# Fitting a nanobody to a nucleotidyltransferase domain

The surface covered here belongs to a bacterial nucleotidyltransferase domain-containing protein. It comprises a helix bearing both greasy and charged side chains, neighboring strands and a few loops. Every statement about binding below comes from computed structures, not from measurements.

Target: MKTQPTKAQQTNPGPGPADISPEEMEVYRASARRRRMVRLQEVEARYHRAWETARRAAALLKEKYGIRQVWVFGSLVRRERFHSRSDIDLAVPALDDKVWLRAVRDLLDLDPEFSIDLVELEHGSPSLRATVYEEGEEL

Starting nanobody: QVQLQESGGGLVQAGGSLRLSCVASGRINPDMPMVWFRQAPGKERKFVAAIFKSAVDYAESVKGRFTISRDNAKNTVHLQMNSLKPEDTAVYYCHSFGRNSAGNYWGKGTQVTVSS

Here is the predicted structure of the unmutated complex.
Amino acid sequence: MKTQPTKAQQTNPGPGPADISPEEMEVYRASARRRRMVRLQEVEARYHRAWETARRAAALLKEKYGIRQVWVFGSLVRRERFHSRSDIDLAVPALDDKVWLRAVRDLLDLDPEFSIDLVELEHGSPSLRATVYEEGEEL
Amino acid sequence: QVQLQESGGGLVQAGGSLRLSCVASGRINPDMPMVWFRQAPGKERKFVAAIFKSAVDYAESVKGRFTISRDNAKNTVHLQMNSLKPEDTAVYYCHSFGRNSAGNYWGKGTQVTVSS
């Protein structure tokens, strides 16, 4: 290290005067880079857990309620849109009211980390159906 | 948009009854289920009862003791809790979400304490 400040000047959170050494600025930048990388890794891990939970949800719907088709759509199939607060979006064919209520109840209990949105294709908007058919993944 | 407010909690002796209410402010349509959850200290949130149109469902632990009902004119859902047990002690939350629509709505909860 060729230069090091021996008398610390106040370090301001905003634009600093010339009192901040290049070494102090690089420590700040390196720390910021590390924090960004940790956040990205946490989102990536959450993404994989979300997919695991989506597959469990589909299995439950098929086994318990005989639902033959389950699609995942939304941020799980558009990875670039998945973030730390993203939910799981599932689509199914229309269900009778009692089956739907029981399915939603079971999905609410499935995994406390994720909110699962269950939509029925026949009751959705044309744009929702297009999104599911064009971008969705059948489980 | 939709705000949910629970009321009717309190302290009651085992074997007693309480009636919880959940009032919705804003527009509630009949395609939104109304659900009660509860969370005991140190435990995960658990389903209690739900109502959607004429369909109702109950957790096995409350069947025969609790009754959920809906008054659409007042945008209110009730949970009649009879034969209360100490195990029913929890914060009770009202929850609603749209069928095929965005939005999840939670109330702030109401404490129910059942003493032996």

Numbering runs sequentially along each chain, without an antibody scheme. Each design modifies the running best, initially the starting nanobody, and is compared with it.

## The helix and its acidic neighbors

Problem: What does changing arginine 99 to leucine in the binder's CDR3 loop do?

Solution: Computed binding goes down, and no reliable pose emerges. Arg99 forms salt bridges with target Asp97 and Glu120, hydrogen-bonds to the Leu95 backbone and rests against Trp100. Leucine cannot supply those polar interactions, a likely cause.

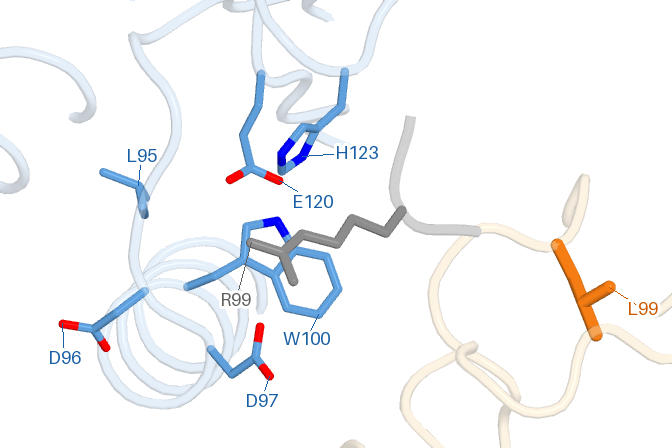
Arginine 99 to leucine, overlaid on the earlier pose near Asp97, Trp100 and Glu120, with the old side chain gray, the new orange and target residues blue. These views use one predicted model apiece and draw its polar contacts as dashes; the text follows the consensus of the predictions, so the two can differ.

Problem: What if arginine 99 to leucine comes with proline 33 to lysine, phenylalanine 52 to aspartate and lysine 53 to valine?

Solution: This is expected to be a weaker binder, with no dependable placement. Pro33 (CDR1) and Phe52 (CDR2) originally cover target Trp100 and Leu101, while Lys53 pairs with Asp97. The substitutions put charges at greasy contacts and grease at charged ones.

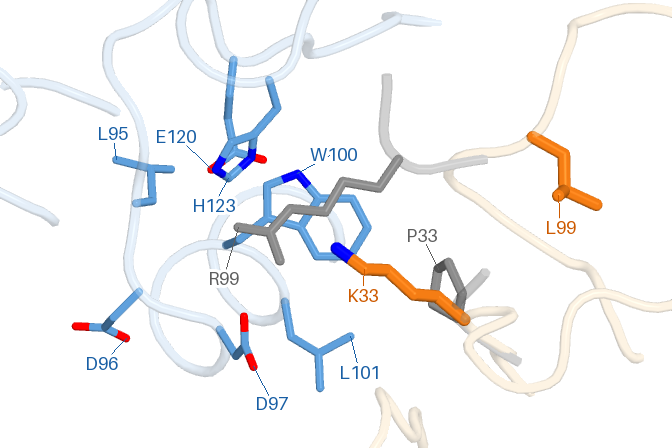
Arginine 99 to leucine and proline 33 to lysine, overlaid on the earlier pose near Asp97, Trp100 and Leu101.

Problem: How does aspartate 57 to alanine in CDR2 fare?

Solution: Computed binding goes up sharply, making this the running best. A salt bridge to target Arg105 gives way to close contact with Leu101 and Arg105. The binder's framework also gains contacts: Glu44 with target Pro112, and Phe47 through a backbone hydrogen bond to Asp109. Burying an acid beside Leu101 may have cost more than the bridge repaid.

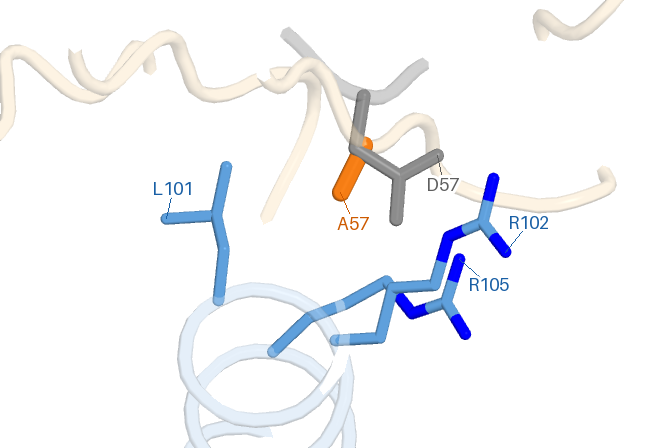
Aspartate 57 to alanine beside Leu101 and Arg105.

Problem: What about arginine 99 to lysine?

Solution: It is predicted to destabilize the complex. Lysine keeps both salt bridges but loses the hydrogen bond to target Leu95, suggesting that arginine's branched tip contributes here.

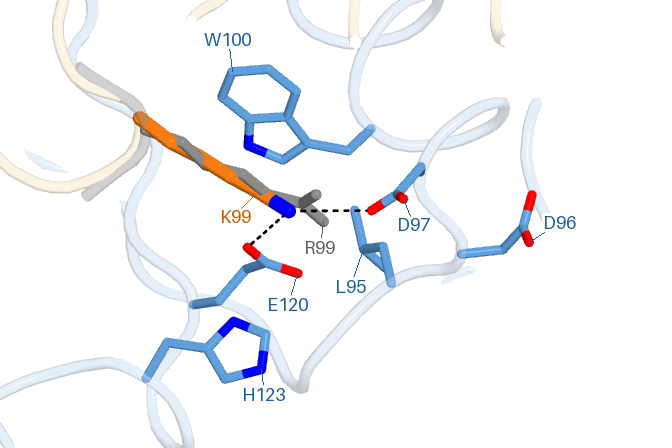
Arginine 99 to lysine near Leu95, Asp97 and Glu120.

Problem: What follows from combining alanine 57 to leucine, phenylalanine 97 to isoleucine, arginine 99 to lysine and asparagine 100 to aspartate?

Solution: A much weaker binder is expected. The pose moves, binder residue 97 loses target Val104, and Phe47 loses its bond to Asp109. Binder Asn100's hydrogen bonds to target Glu120 also disappear, and its acidic replacement may repel that glutamate.

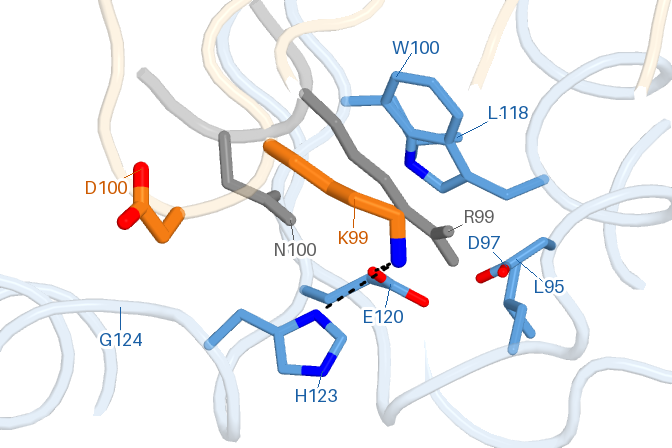
Arginine 99 to lysine and asparagine 100 to aspartate near Glu120 and His123.

Problem: How do alanine 57 to isoleucine and asparagine 100 to methionine perform?

Solution: Computed binding drops. Ile57 additionally reaches target Arg102, while Met100 trades Val119 and the Glu120 hydrogen bonds for His123. Either substitution could be responsible.

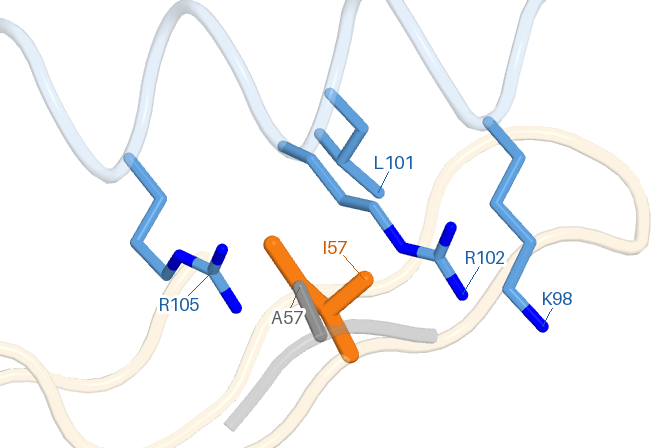
Alanine 57 to isoleucine near Leu101, Arg102 and Arg105.

Problem: What happens with phenylalanine 52 to proline and phenylalanine 97 to arginine?

Solution: The pair is predicted to destabilize the complex greatly, leaving its arrangement uncertain. Both rings lie against target Trp100, so removing them together probably strips away important hydrophobic cover.

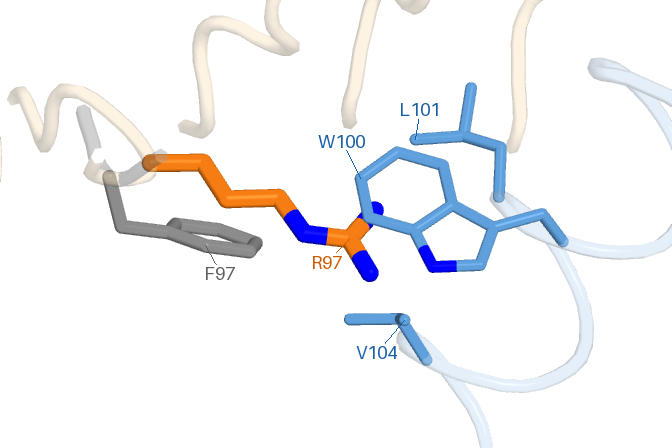
Phenylalanine 97 to arginine, overlaid on the earlier pose near Trp100 and Val104.

Problem: What comes of proline 33 to valine, isoleucine 51 to phenylalanine, phenylalanine 52 to tyrosine and alanine 55 to arginine?

Solution: A weaker binder is expected. The nanobody shifts, Tyr52 lacks the former contact with target Asp97, and Phe47 loses its bond to Asp109. Val33 still meets Trp100, and Phe51 makes no lasting contact. Arg55 sits against target Lys98, possibly an unfavorable pairing of positive charges.

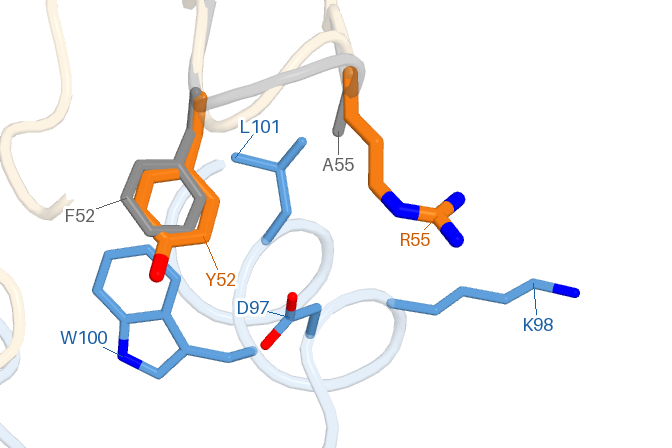
Phenylalanine 52 to tyrosine and alanine 55 to arginine near Asp97, Lys98 and Trp100, with the old binder overlaid on the new pose.

## CDR3 and the target's strands

Problem: What is the effect of valine 56 to isoleucine with asparagine 100 to aspartate?

Solution: Computed binding falls steeply. Residue 56 only grazes the target either way, whereas Asp100 again forfeits the hydrogen bonds to target Glu120. Charge repulsion is plausible, though this substitution is never tested alone.

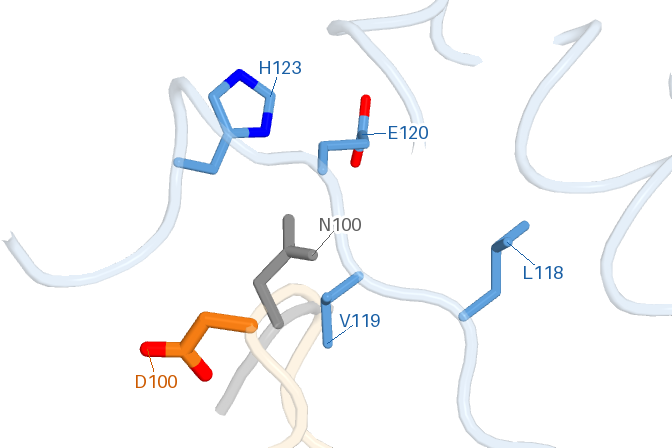
Asparagine 100 to aspartate near Val119, Glu120 and His123.

Problem: How about phenylalanine 52 to leucine, phenylalanine 97 to valine, asparagine 100 to tyrosine and asparagine 104 to glutamine?

Solution: This is expected to be a stronger binder and becomes the running best. In a shifted pose, Leu52 retains its helix contacts, Val97 and Val35 meet target Leu108, and Tyr100 leans on His123, giving up asparagine's bonds to Glu120. Where Asn104 had no stable partner, the longer Gln104 hydrogen-bonds to target Ser115, Asp117 and the Ile88 backbone. Binder His95 and Gly98 gain bonds to Ser115 and Asp117, respectively. This network may explain the gain, but no single substitution can take credit.

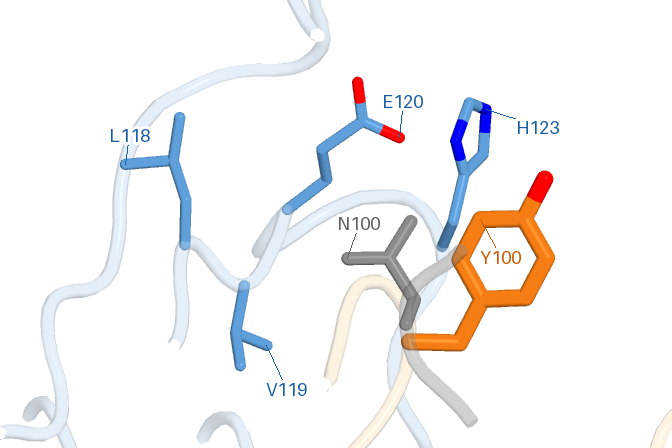
Asparagine 100 to tyrosine near Glu120 and His123.

Problem: What does glycine 98 to asparagine do?

Solution: Computed binding goes down sharply. Gly98's backbone hydrogen-bonds to target Asp117 and Leu118, while Asn98 merely brushes the strand. Neighboring contacts with Ser115, Leu108 and Phe73 vanish too. This close approach probably leaves no room for a side chain.

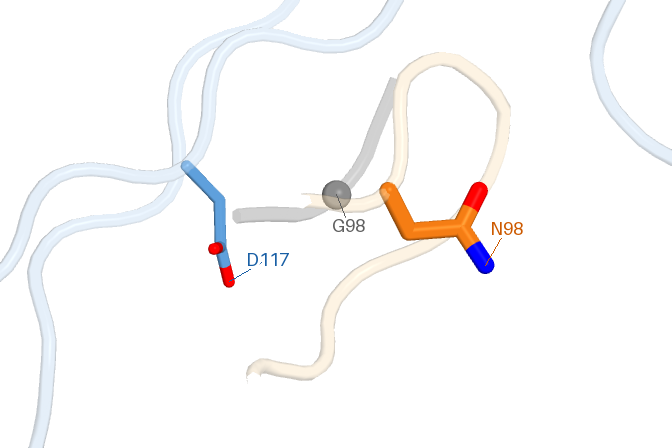
Glycine 98 to asparagine beside Asp117.

Problem: How does the nanobody respond to isoleucine 51 to valine, tyrosine 58 to methionine, valine 97 to alanine and alanine 102 to histidine?

Solution: It is expected to be a far weaker binder. Positions 51 and 58 remain marginal, but Ala97 no longer reaches target Leu108 and His102 loses Phe73. The bonds from His95 to Ser115 and Gly98 to Asp117 also go, suggesting a poorly seated CDR3.

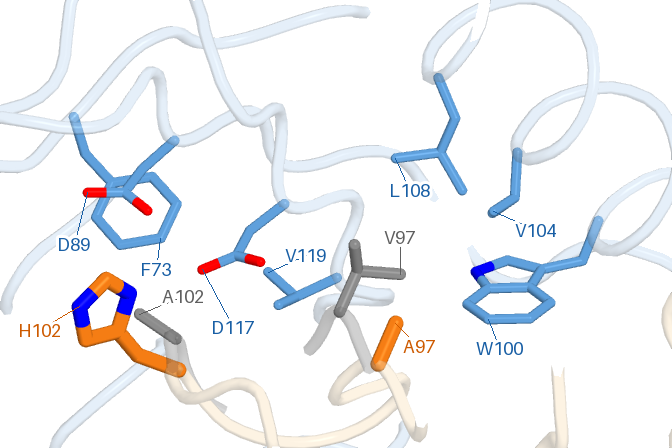
Alanine 102 to histidine and valine 97 to alanine near Phe73, Leu108 and Asp117.

Problem: What results from alanine 55 to leucine, valine 97 to leucine, arginine 99 to glutamine and alanine 102 to tyrosine?

Solution: These are predicted to destabilize the complex severely. The pose changes, and neutral Gln99 loses the salt bridges to target Asp97 and Glu120. Leu97 trades Leu108 for Trp100, and Tyr102 loses Phe73. Leu55's added contact with Asp97 apparently cannot compensate.

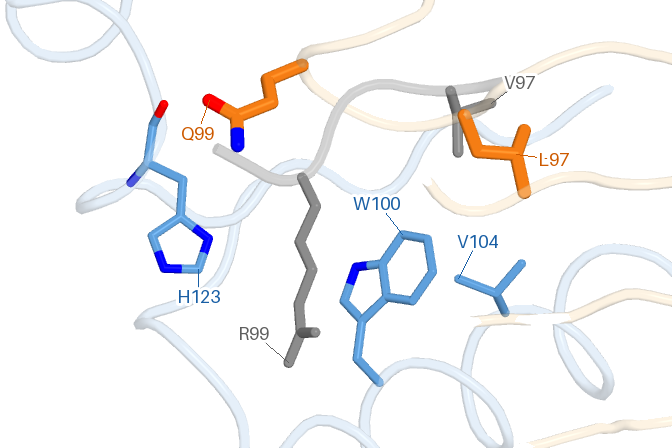
Arginine 99 to glutamine and valine 97 to leucine near Trp100 and His123, with the old binder overlaid on the new pose.

Problem: And histidine 95 to threonine with alanine 102 to phenylalanine?

Solution: Computed binding declines. Thr95 loses the hydrogen bond to target Ser115, Phe102 loses Phe73, and Gly98's strand bonds disappear. As with histidine and tyrosine, a ring at 102 may be too bulky.

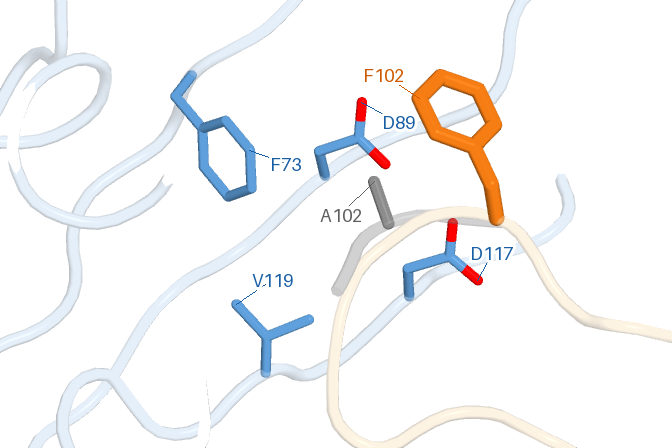
Alanine 102 to phenylalanine near Phe73 and Asp117.

## Between helix and strand

Problem: What do alanine 55 to asparagine and arginine 99 to lysine do together?

Solution: They are predicted to stabilize the complex, giving a new running best. Asn55 stays against target Lys98. Lys99 keeps both salt bridges and a backbone bond to Glu120, though the Leu95 bond goes, as does Gln104's bond to Ser115. The contacts do not explain the gain. Lysine alone was unfavorable earlier, so Asn55 or the changed surroundings may matter.

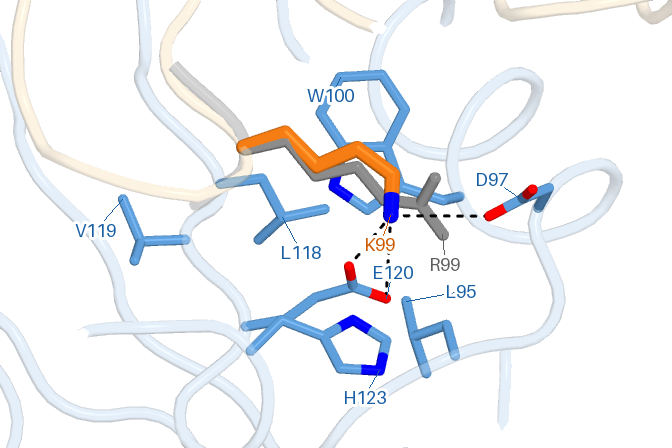
Arginine 99 to lysine near Asp97, Trp100 and Glu120.

Problem: What of valine 35 to asparagine with valine 97 to isoleucine?

Solution: A weaker binder is expected. Both positions leave target Leu108, with Ile97 meeting Val104 instead, and the bonds from His95 to Ser115 and Gly98 to Asp117 are lost. The two valines seem to fit this hydrophobic patch better.

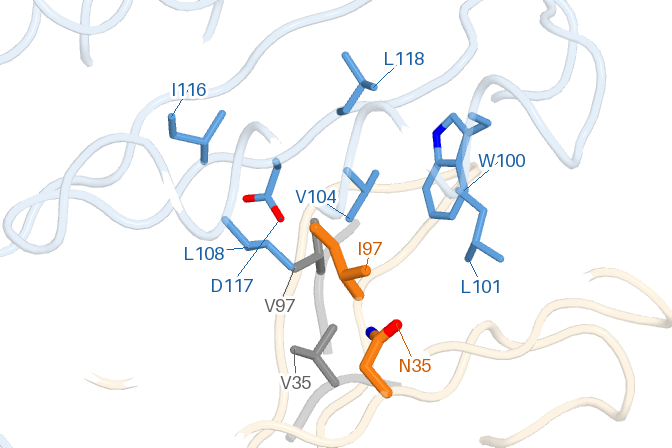
Valine 97 to isoleucine and valine 35 to asparagine near Val104 and Leu108.

Problem: How do valine 97 to arginine and serine 101 to alanine fare?

Solution: Computed binding goes down. Arg97 touches target Trp100, Val104 and Leu108, bonds to the Ile116 backbone and forms a salt bridge with Asp117, while residue 101 stays peripheral. Yet Val35 loses Leu108, His95 loses Ser115 and Gly98 loses Asp117. The long side chain may displace more than it adds.

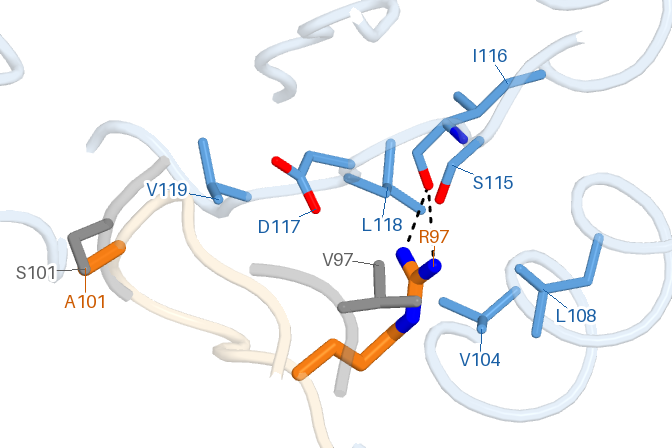
Valine 97 to arginine and serine 101 to alanine near Leu108, Asp117 and Val119.

## What this surface wants

The best design overall carries Leu52, Asn55, Ala57, Val97, Lys99, Tyr100 and Gln104. It has a confidently modelled interface and is expected to be a much stronger binder than the start.

Final nanobody: QVQLQESGGGLVQAGGSLRLSCVASGRINPDMPMVWFRQAPGKERKFVAAILKSNVAYAESVKGRFTISRDNAKNTVHLQMNSLKPEDTAVYYCHSVGKYSAGQYWGKGTQVTVSS

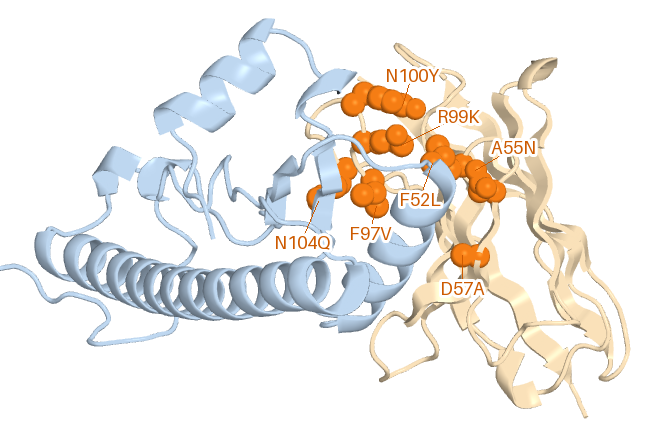
The final complex, with the target pale blue, the binder pale orange and substituted side chains as orange spheres.

Along the helix, the predictions favor hydrophobic cover: binder Pro33 and Leu52 over target Trp100, a small, uncharged Ala57 beside Leu101, and Val35, Phe37 and Val97 around Leu108. They favor a positive residue at 99 bridging target Asp97 and Glu120, with Lys53 also pairing with Asp97.

Along the strands, they favor glycine at 98 for backbone hydrogen bonds, His95 and Gln104 as polar partners for target Ser115 and Asp117, and a small residue at 102 beside Phe73.

They disfavor aspartate at 57, neutral residues at 99 and a side chain at 98. On evidence from combined substitutions only, they also argue against aspartate at 100 and rings at 102.